Engineer: A leucine on a helix lies at the heart of this site on the Fic family protein from Halorhabdus, and our nanobody reaches it with CDR2 and CDR3.

The target is: MDTDDDLPTVEDVHTIHDEISETYDLKYPGVRDRFADEKVKQLLEKAREYDDDFRRAAVILRKLPSLHVFEDGNKRTAYLVVVEYLDRRNLEPAKSGEVVERVMRCRKRFSVEEIAEWLEDGSIDEDRLREE

The starting nanobody is: QVQLVESGGGLVQAGGSLRLSCAASRRTLISPVVAWFRQAPGKEREFVAKIIWALDHPTYGDSVKGRFTISRDNAEYLVYLQMDSLKPEDTAVYYCAASSVRNMGTRPEDYDYWGQGTQVTVSS

Predicted structure:
């Protein structure tokens, strides 16, 4: 039940991106970097090294879009991969809606720990989100 | 152990409005993806609208686009379907359904959890 099988896989990332591409009717739905799958796998194995569900999710959320796996939809894909992971753990992000886009846009301004806290209880330094 | 419950159905004259609500017995059951489907007698279930809860992103079927609005109440964990400019062809049983983000499609088989349905009847 609580096993290593709960972490997202490379296939999960691609499956969720396919759903995003169709739902948002992305102009560029393809893969940008065909060698990114190994980098994604390494990131997911790195996330496994954290001992907390929200920290694991935060590592993925912060770093996955920067791998530029896809031509479009990288941030939304990463967020929904995290939603899927947390759902498998019977958890959900504390916040949803338009604030998600702001945090994802500003994600590099926050540590993994700060993103984990935001996922868990919604706490985040609003001053660093001022771009809207 | 999962329950989705629709409410707000009824009889309305053409051109009128109705608002349907969908509630879940546990909030985590509607937080990934929620959809509305409808089924008229003798017809297959038709996709009406879906919302990706986490991103507050709605999608609509062609036959209802511009007339129906799906939305959520984040505080109460409810999903609404606002139906305006109703036509007799909107008469159907309306169902809410829920699924994970790995299955965000427009087909009934993409959804894991279903409500019992609420009847909407639009008279001429």
């Amino acid at each position: 039940m609580d096993t290593d099988d709960d972490l997202p896989t490379v296939e999960d990332v691609h499956t969720i991106h396919d759903e995003i591409s169709e739902t948002y009717d992305l102009k560029y739905p393809g893969v940008r970097d065909r060698f990114a799958d190994e980098k994604v796998k390494q990131l997911l194995e790195k996330a496994r090294e954290y001992d907390d569900d929200f920290r694991r999710a935060a590592v993925i959320l912060r770093k996955l879009p920067s791998l530029h796996v896809f031509e479009d939809g990288n941030k939304r894909t990463a967020y929904l991969v995290v939603v899927e992971y947390l759902d498998r753990r019977n958890l959900e992000p504390a916040k949803s809606g338009e604030v998600v886009e702001r945090v994802m846009r500003c994600r590099k301004r926050f540590s993994v720990e700060e993103i984990a806290e935001w996922l868990e209880d919604g706490s985040i330094d609003e001053d660093r989100l001022r771009e809207e | 152990q999962v329950q989705l419950v629709e409410s707000g159905g009824g009889l309305v004259q053409a051109g009128g409005s109705l608002r349907l609500s969908c509630a879940a017995s546990r909030r985590t059951l509607i937080s990934p993806v929620v959809a509305w489907f409808r089924q008229a007698p003798g017809k297959e279930r038709e996709f009406v609208a879906k919302i990706i809860w986490a991103l507050d992103h709605p999608t609509y079927g062609d036959s209802v686009k511009g007339r129906f609005t799906i939305s959520r109440d984040n505080a109460e964990y409810l999903v609404y379907l606002q139906m305006d400019s109703l036509k007799p062809e909107d008469t159907a049983v309306y169902y809410c359904a829920a699924s994970s983000v790995r299955n965000m499609g427009t087909r009934p088989e993409d959804y894991d959890y279903w409500g019992q349905g609420t009847q909407v009847t639009v008279s001429s």

Numbering is sequential along each chain, with no antibody scheme. How do they meet?

Analyst: Every structure here is predicted, and every outcome reflects a computed interface score rather than a measurement. That leucine is target Leu80, covered by nanobody Ile52, Leu55, Val101 and Met104. Around this hydrophobic centre, nanobody Arg27 and Arg102 form salt bridges with target Glu92 and Asp12, respectively. Each trial mutates the best nanobody so far, called the reference, and is compared with it.

Engineer: What does Ser31→Asn do in CDR1?

Analyst: It is predicted to boost binding. Serine only grazes target Glu92, whereas asparagine rests against target Val83, and neighbouring Ile30 gains contact with target Asn90 and Leu91. A better-seated CDR1 may outweigh the loss of Ala54's backbone hydrogen bond to target Gly97. Asn31 enters the reference.

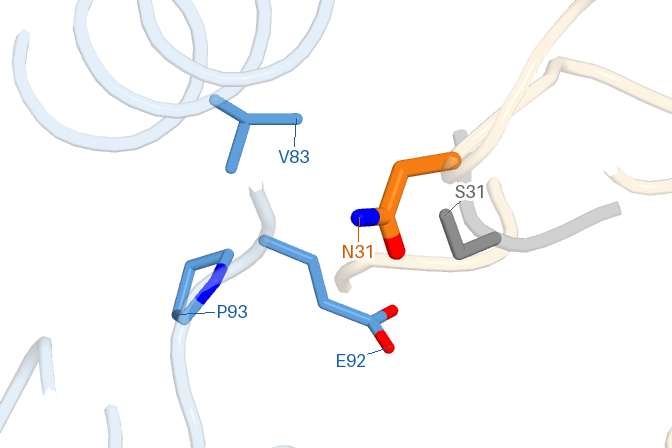
Ser31→Asn beside target Val83, Glu92 and Pro93, with the old side chain gray, the new one orange and target residues blue. Here and below, any dashes link polar atoms that lie close in one sampled model; the text goes by what most predictions agree on, which may be fewer bonds.

Engineer: And Ile30→Leu next door?

Analyst: That is predicted to be neutral. Both isomers lie against target Asn90, Leu91 and Glu92 and hydrogen-bond to target Asp87 through the backbone, so the branch point seems unimportant. Ile30 stays.

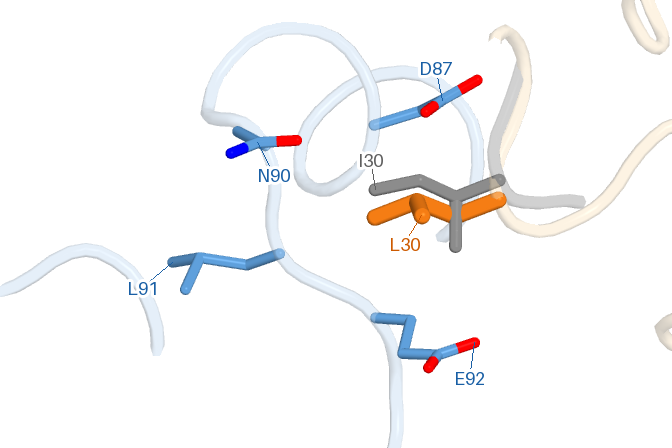
Ile30→Leu with target Asp87, Asn90, Leu91 and Glu92.

Engineer: How does Leu29→Trp + His57→Val fare?

Analyst: Predicted affinity falls sharply, and neither is kept. Tryptophan, like leucine, hardly reaches the target, while valine in CDR2 retains histidine's contact with target Tyr24. Elsewhere, Asn31 loses its packing with target Val83, as does Lys50 with target Thr23. Either mutation could be responsible.

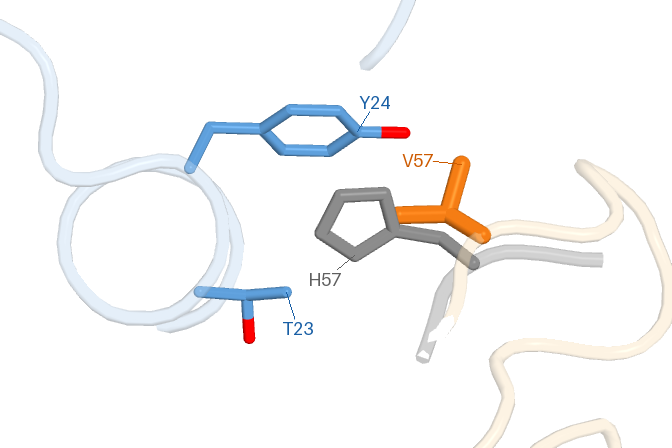
His57→Val with target Thr23 and Tyr24.

Engineer: What about Ala54→Val + Arg102→Lys?

Analyst: The pair is predicted to be advantageous and joins the reference. In CDR2, alanine touches target Val83; valine also reaches target Tyr79 and recovers the backbone bond to target Gly97, plausibly filling this hydrophobic surface better. In CDR3, lysine keeps the salt bridge to target Asp12, loses the one to Glu84 and adds contact with Thr15. The credit cannot be divided between them.

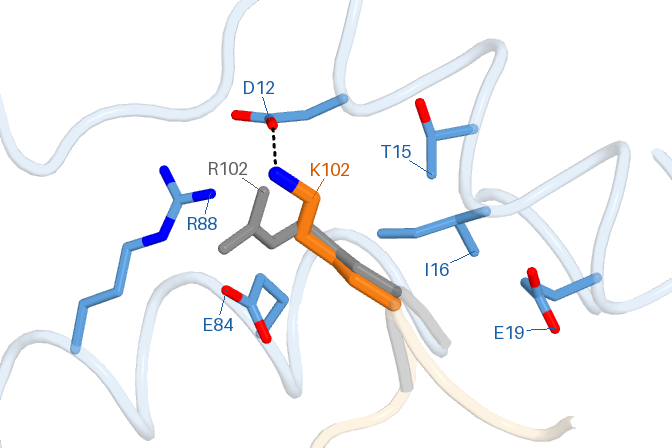
Arg102→Lys among target Asp12, Thr15, Ile16, Glu84 and Arg88.

Engineer: Back in CDR1, what comes of Leu29→Glu + Ile30→Ala?

Analyst: It is predicted to diminish binding, so the reference stands. Leu29 now lies along target Asn90, Leu91 and Glu92, and Ile30's backbone bonds to that glutamate. Neither replacement holds a lasting contact. Lost hydrophobic bulk, or a negative charge near an acidic surface, may loosen the loop.

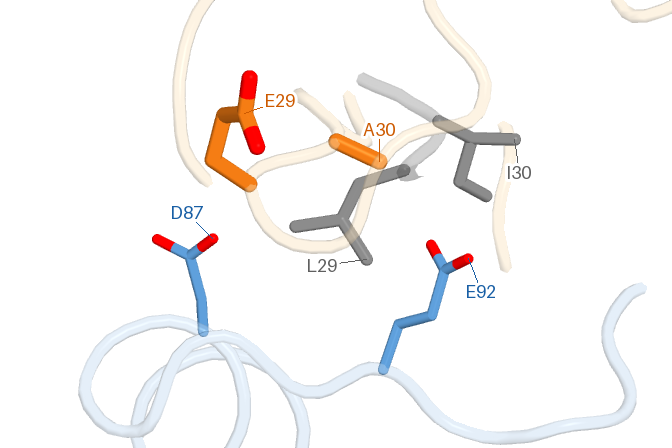
Leu29→Glu + Ile30→Ala near target Asp87 and Glu92, with the old binder laid onto the new pose.

Engineer: What happens with Leu55→Phe?

Analyst: It is predicted to be severely damaging. Phenylalanine keeps leucine's contacts with target Tyr79, Leu80 and Val100 and adds Arg76, but CDR1 loses contacts with target Asn90 and Glu92. On this reference, the larger ring may shift how the nanobody sits. Leu55 remains.

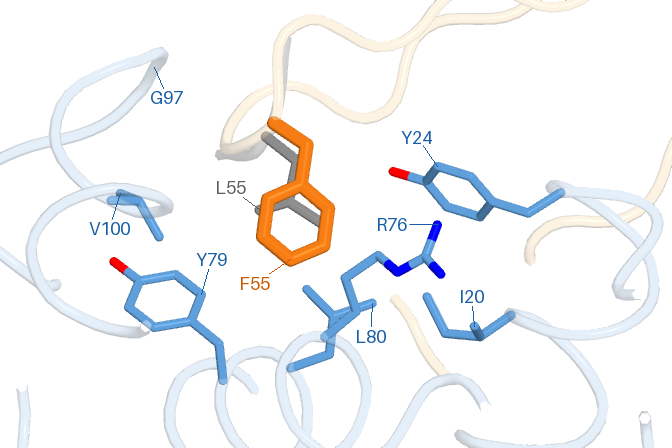
Leu55→Phe among target Arg76, Tyr79, Leu80 and Val100.

Engineer: And Val54→Pro?

Analyst: That is far inferior by the score. Proline preserves the contacts with target Tyr79 and Val83, and even the backbone bond to Gly97. However, Leu55 slips from target Val100 toward Tyr24 and Arg76, and CDR1 loses some hold. Proline's constrained backbone may distort CDR2. Valine stays.

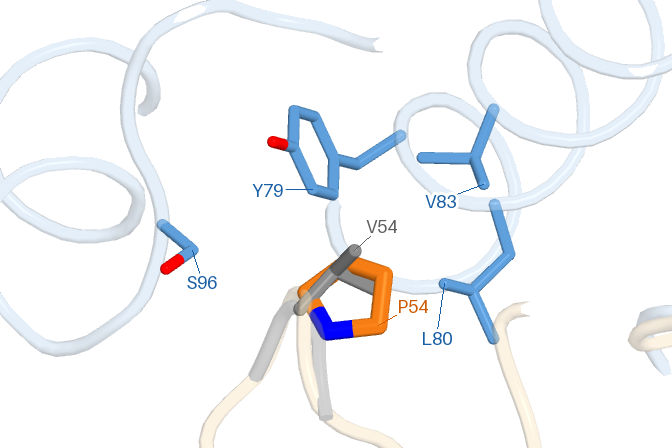
Val54→Pro with target Tyr79, Leu80, Val83 and Ser96.

Engineer: How does the trial of Pro32→Lys turn out?

Analyst: Predicted affinity rises, and Lys32 is carried forward. Proline's contact with target Val83 gives way to a salt bridge with target Asp87. Meanwhile Asn31 settles against that valine and hydrogen-bonds to the same aspartate, though Leu29 loses contacts. The gain could come from the charge or from freeing the CDR1 backbone.

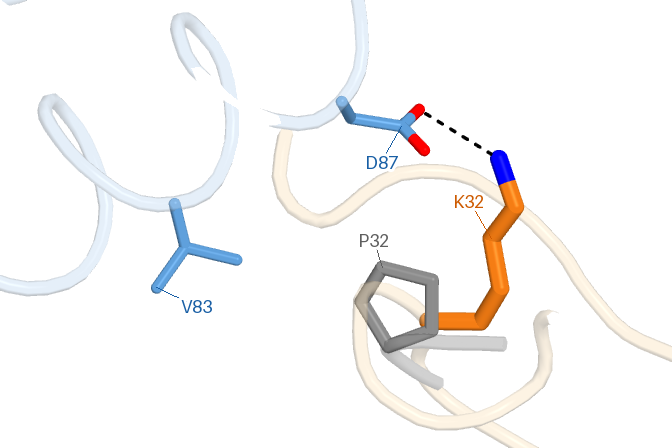
Pro32→Lys with target Val83 and Asp87.

Engineer: What does Asn31→Leu do?

Analyst: It is predicted to be deleterious. Asparagine nestles against target Val83, Asp87 and Glu92, hydrogen-bonding to Asp87 and the backbone of target Leu91. Leucine is similar in size but makes no steady contact, which suggests that the polar amide anchors this position. Asn31 is retained.

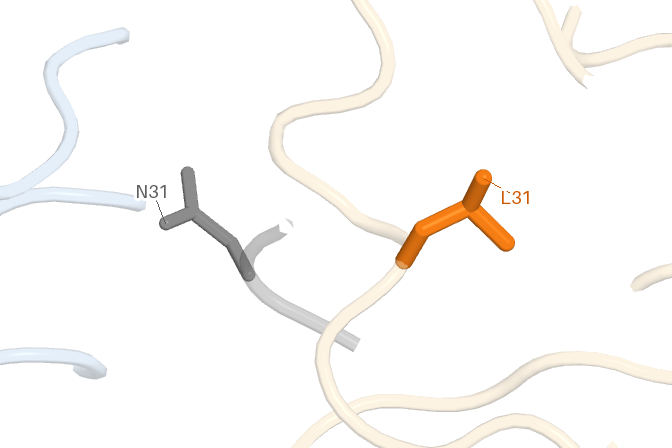
Asn31→Leu, with the old binder laid onto the new pose and no target residue close enough to draw.

Engineer: What about Ile30→Pro + Val54→Tyr?

Analyst: Predicted affinity falls, and both are dropped. Proline gives up isoleucine's contact with target Glu92. Tyrosine keeps valine's partners, reaches target Pro93 and hydrogen-bonds to target Glu92. Yet Asn31 loses its hydrogen bonds, so one or both mutations may gain contacts at the expense of more useful ones.

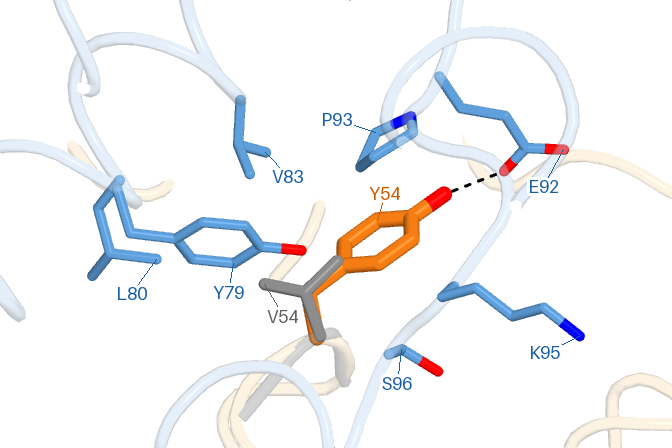
Val54→Tyr among target Tyr79, Val83, Glu92, Pro93 and Ser96.

Engineer: And Thr59→Val in CDR2?

Analyst: It is predicted to be tolerated, without displacing the reference. Both side chains merely brush target Thr23, so the hydroxyl appears to contribute little. A salt bridge appears between Arg27 and target Glu92, with no net benefit.

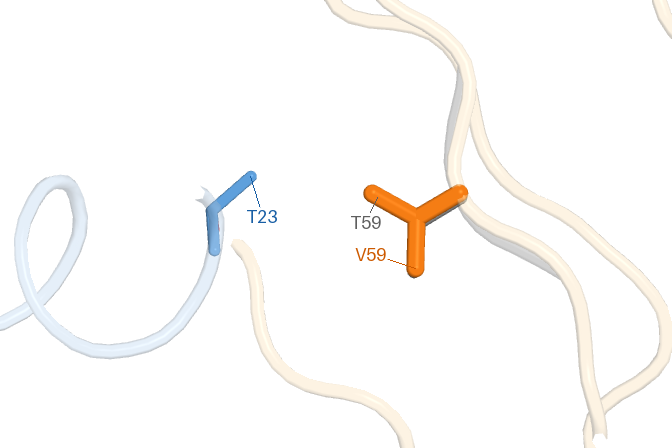
Thr59→Val beside target Thr23.

Engineer: How does Asn31→Tyr compare?

Analyst: It is inferior by the score. The ring lies against target Glu92 and Pro93, with a hydrogen bond to the latter's backbone, but asparagine's bonds to target Asp87 and Leu91 disappear. Tyrosine probably carries its polar group too far out to replace them. Asparagine stays.

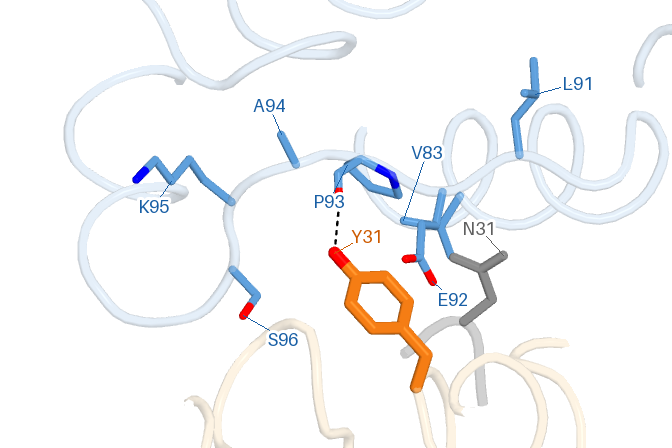
Asn31→Tyr near target Val83, Leu91, Glu92 and Pro93.

Engineer: What comes of Leu55→Phe + Met104→Leu?

Analyst: Predicted affinity holds about level, and the reference is unchanged. Phenylalanine again adds target Arg76. In CDR3, leucine keeps methionine's backbone bond and contact with target Glu19 but no longer reaches Ile20 or Leu80. The shorter residue might leave room for the ring, but the reference has also acquired Lys32 since the trial of phenylalanine alone, so compensation is uncertain.

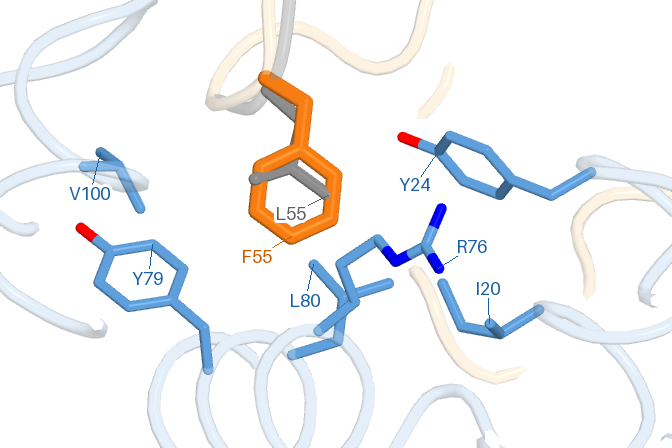
Leu55→Phe with target Ile20, Arg76, Tyr79, Leu80 and Val100.

Engineer: And Lys32→Asn?

Analyst: It is predicted to be neutral. The salt bridge to target Asp87 vanishes, and asparagine finds no stable partner. The earlier gain may therefore owe more to removing proline than to adding charge, although a new bridge from Arg26 to target Glu92 could be compensating. Lys32 remains.

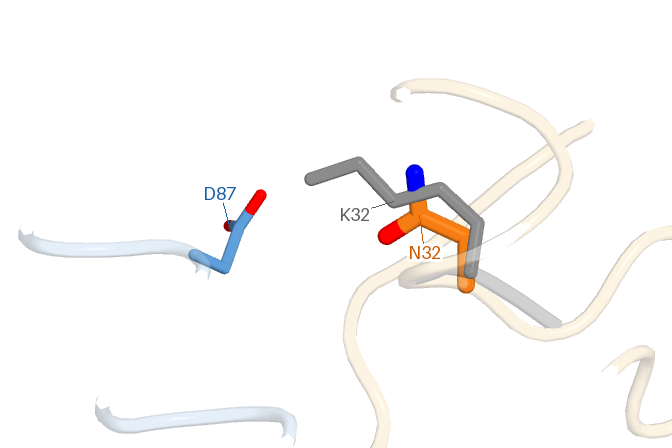
Lys32→Asn beside target Asp87.

Engineer: What happens with Ile52→Phe + Val54→Asn?

Analyst: Together they are predicted to diminish binding greatly, and neither is adopted. Phenylalanine still meets target Leu80, and asparagine keeps valine's partners except target Ser96. These small contact changes don't explain the drop. Crowding at the centre or burial of a polar amide are possibilities.

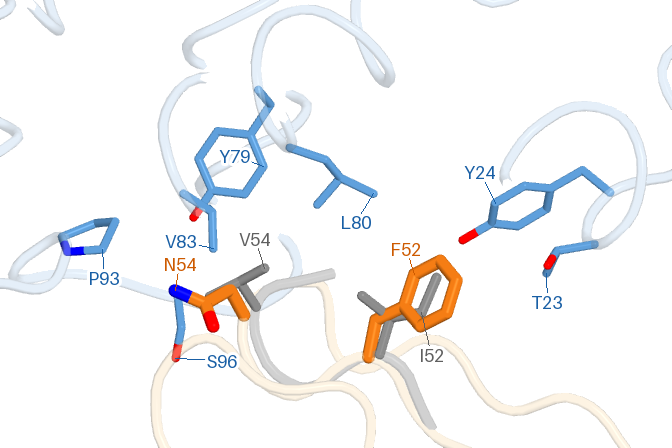
Ile52→Phe + Val54→Asn near target Tyr24, Tyr79, Leu80, Val83 and Ser96.

Engineer: In CDR3, what about Asn103→Leu + Gly105→Ala?

Analyst: That is predicted to be highly deleterious, so the reference stands. Both original residues only skim target Glu19, and the variant cannot be placed reliably, leaving its contacts unknown. They flank Met104, and since asparagine and glycine readily adopt unusual backbone angles, they may shape the turn that presents it.

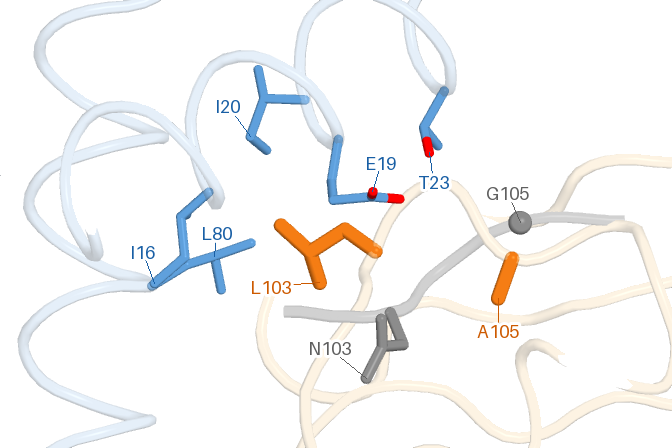
Asn103→Leu + Gly105→Ala laid onto the earlier design's pose, near target Ile16, Glu19, Ile20 and Leu80.

Engineer: How does Leu55→Tyr + Thr59→Arg fare?

Analyst: The combination is predicted to be damaging and is set aside. Tyrosine keeps leucine's partners and bonds to the backbone of target Arg76. Arginine bonds to the backbone of target Thr23, which threonine scarcely reaches. The added contacts don't account for the decline, though burying polar groups can cost more than their bonds return.

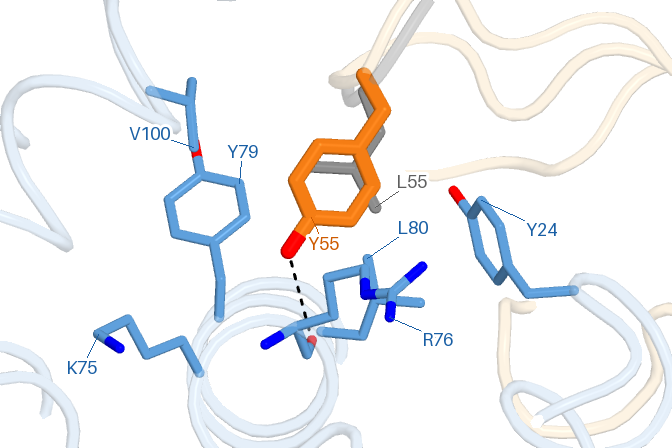
Leu55→Tyr among target Tyr24, Arg76, Tyr79, Leu80 and Val100.

Engineer: And Trp53→Ser + His57→Trp?

Analyst: Predicted affinity falls, so neither is kept. Position 53 remains in marginal contact with target Ser96. Trp57 keeps histidine's contact with target Tyr24, adding a backbone bond to it and contact with target Arg76, but Met104 leaves target Leu80. The new bulk may shift the pose, or Trp53 may support CDR2's shape.

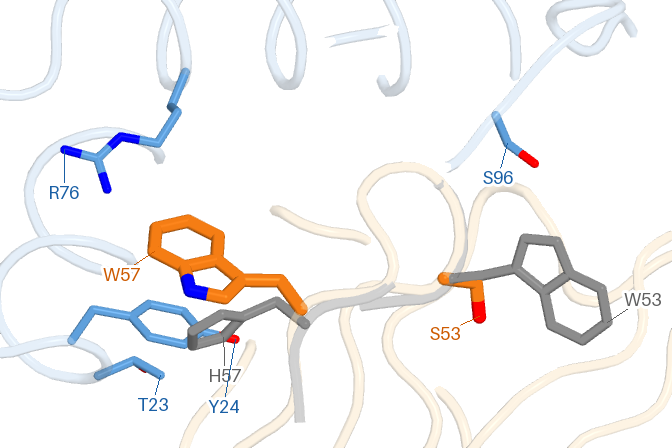
Trp53→Ser + His57→Trp with target Thr23, Tyr24, Arg76 and Ser96.

Engineer: Which design is best overall?

Analyst: The one carrying Ser31→Asn + Pro32→Lys + Ala54→Val + Arg102→Lys. It is far superior to the start by the score, and its interface is confidently predicted.

Its sequence is: QVQLVESGGGLVQAGGSLRLSCAASRRTLINKVVAWFRQAPGKEREFVAKIIWVLDHPTYGDSVKGRFTISRDNAEYLVYLQMDSLKPEDTAVYYCAASSVKNMGTRPEDYDYWGQGTQVTVSS

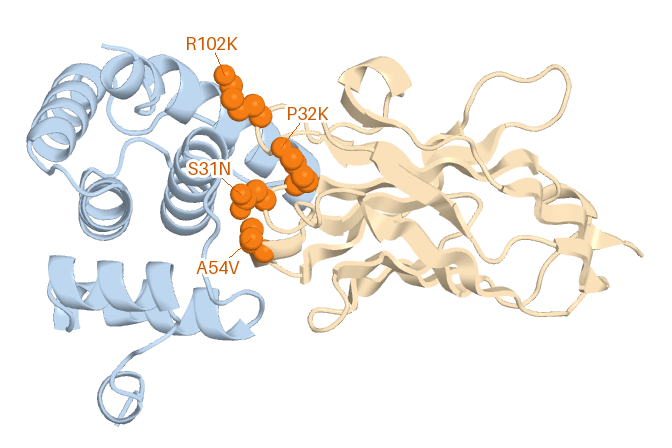
The whole final complex, with the target pale blue, the binder pale orange and side chains that differ from the start as orange spheres.

Engineer: So what does this target want from a binder?

Analyst: The predictions favor medium-sized hydrophobic side chains at the centre, where nanobody Ile52, Val54, Leu55, Val101 and Met104 cover target Ile20, Tyr79, Leu80, Val83 and Val100. Beside them, they favor a short amide at nanobody position 31, bonding to target Asp87 and the Leu91 backbone, and lysine or asparagine over proline at 32. At the rim, nanobody Lys102 pairs with target Asp12, while nanobody Lys50, His57 and Arg72 meet target Thr23, Tyr24 and Ser96, though no trial isolates their contributions.

They disfavor leucine or tyrosine at nanobody position 31 and proline at 54, and aromatic rings at 55 are risky, being tolerated in only one combination. Paired mutations also suggest keeping Leu29, His57, Asn103 and Gly105, and avoiding polar or bulky residues at 54. Larger side chains often add contacts here without raising predicted affinity, so preserving the fit of all three loops appears to matter more.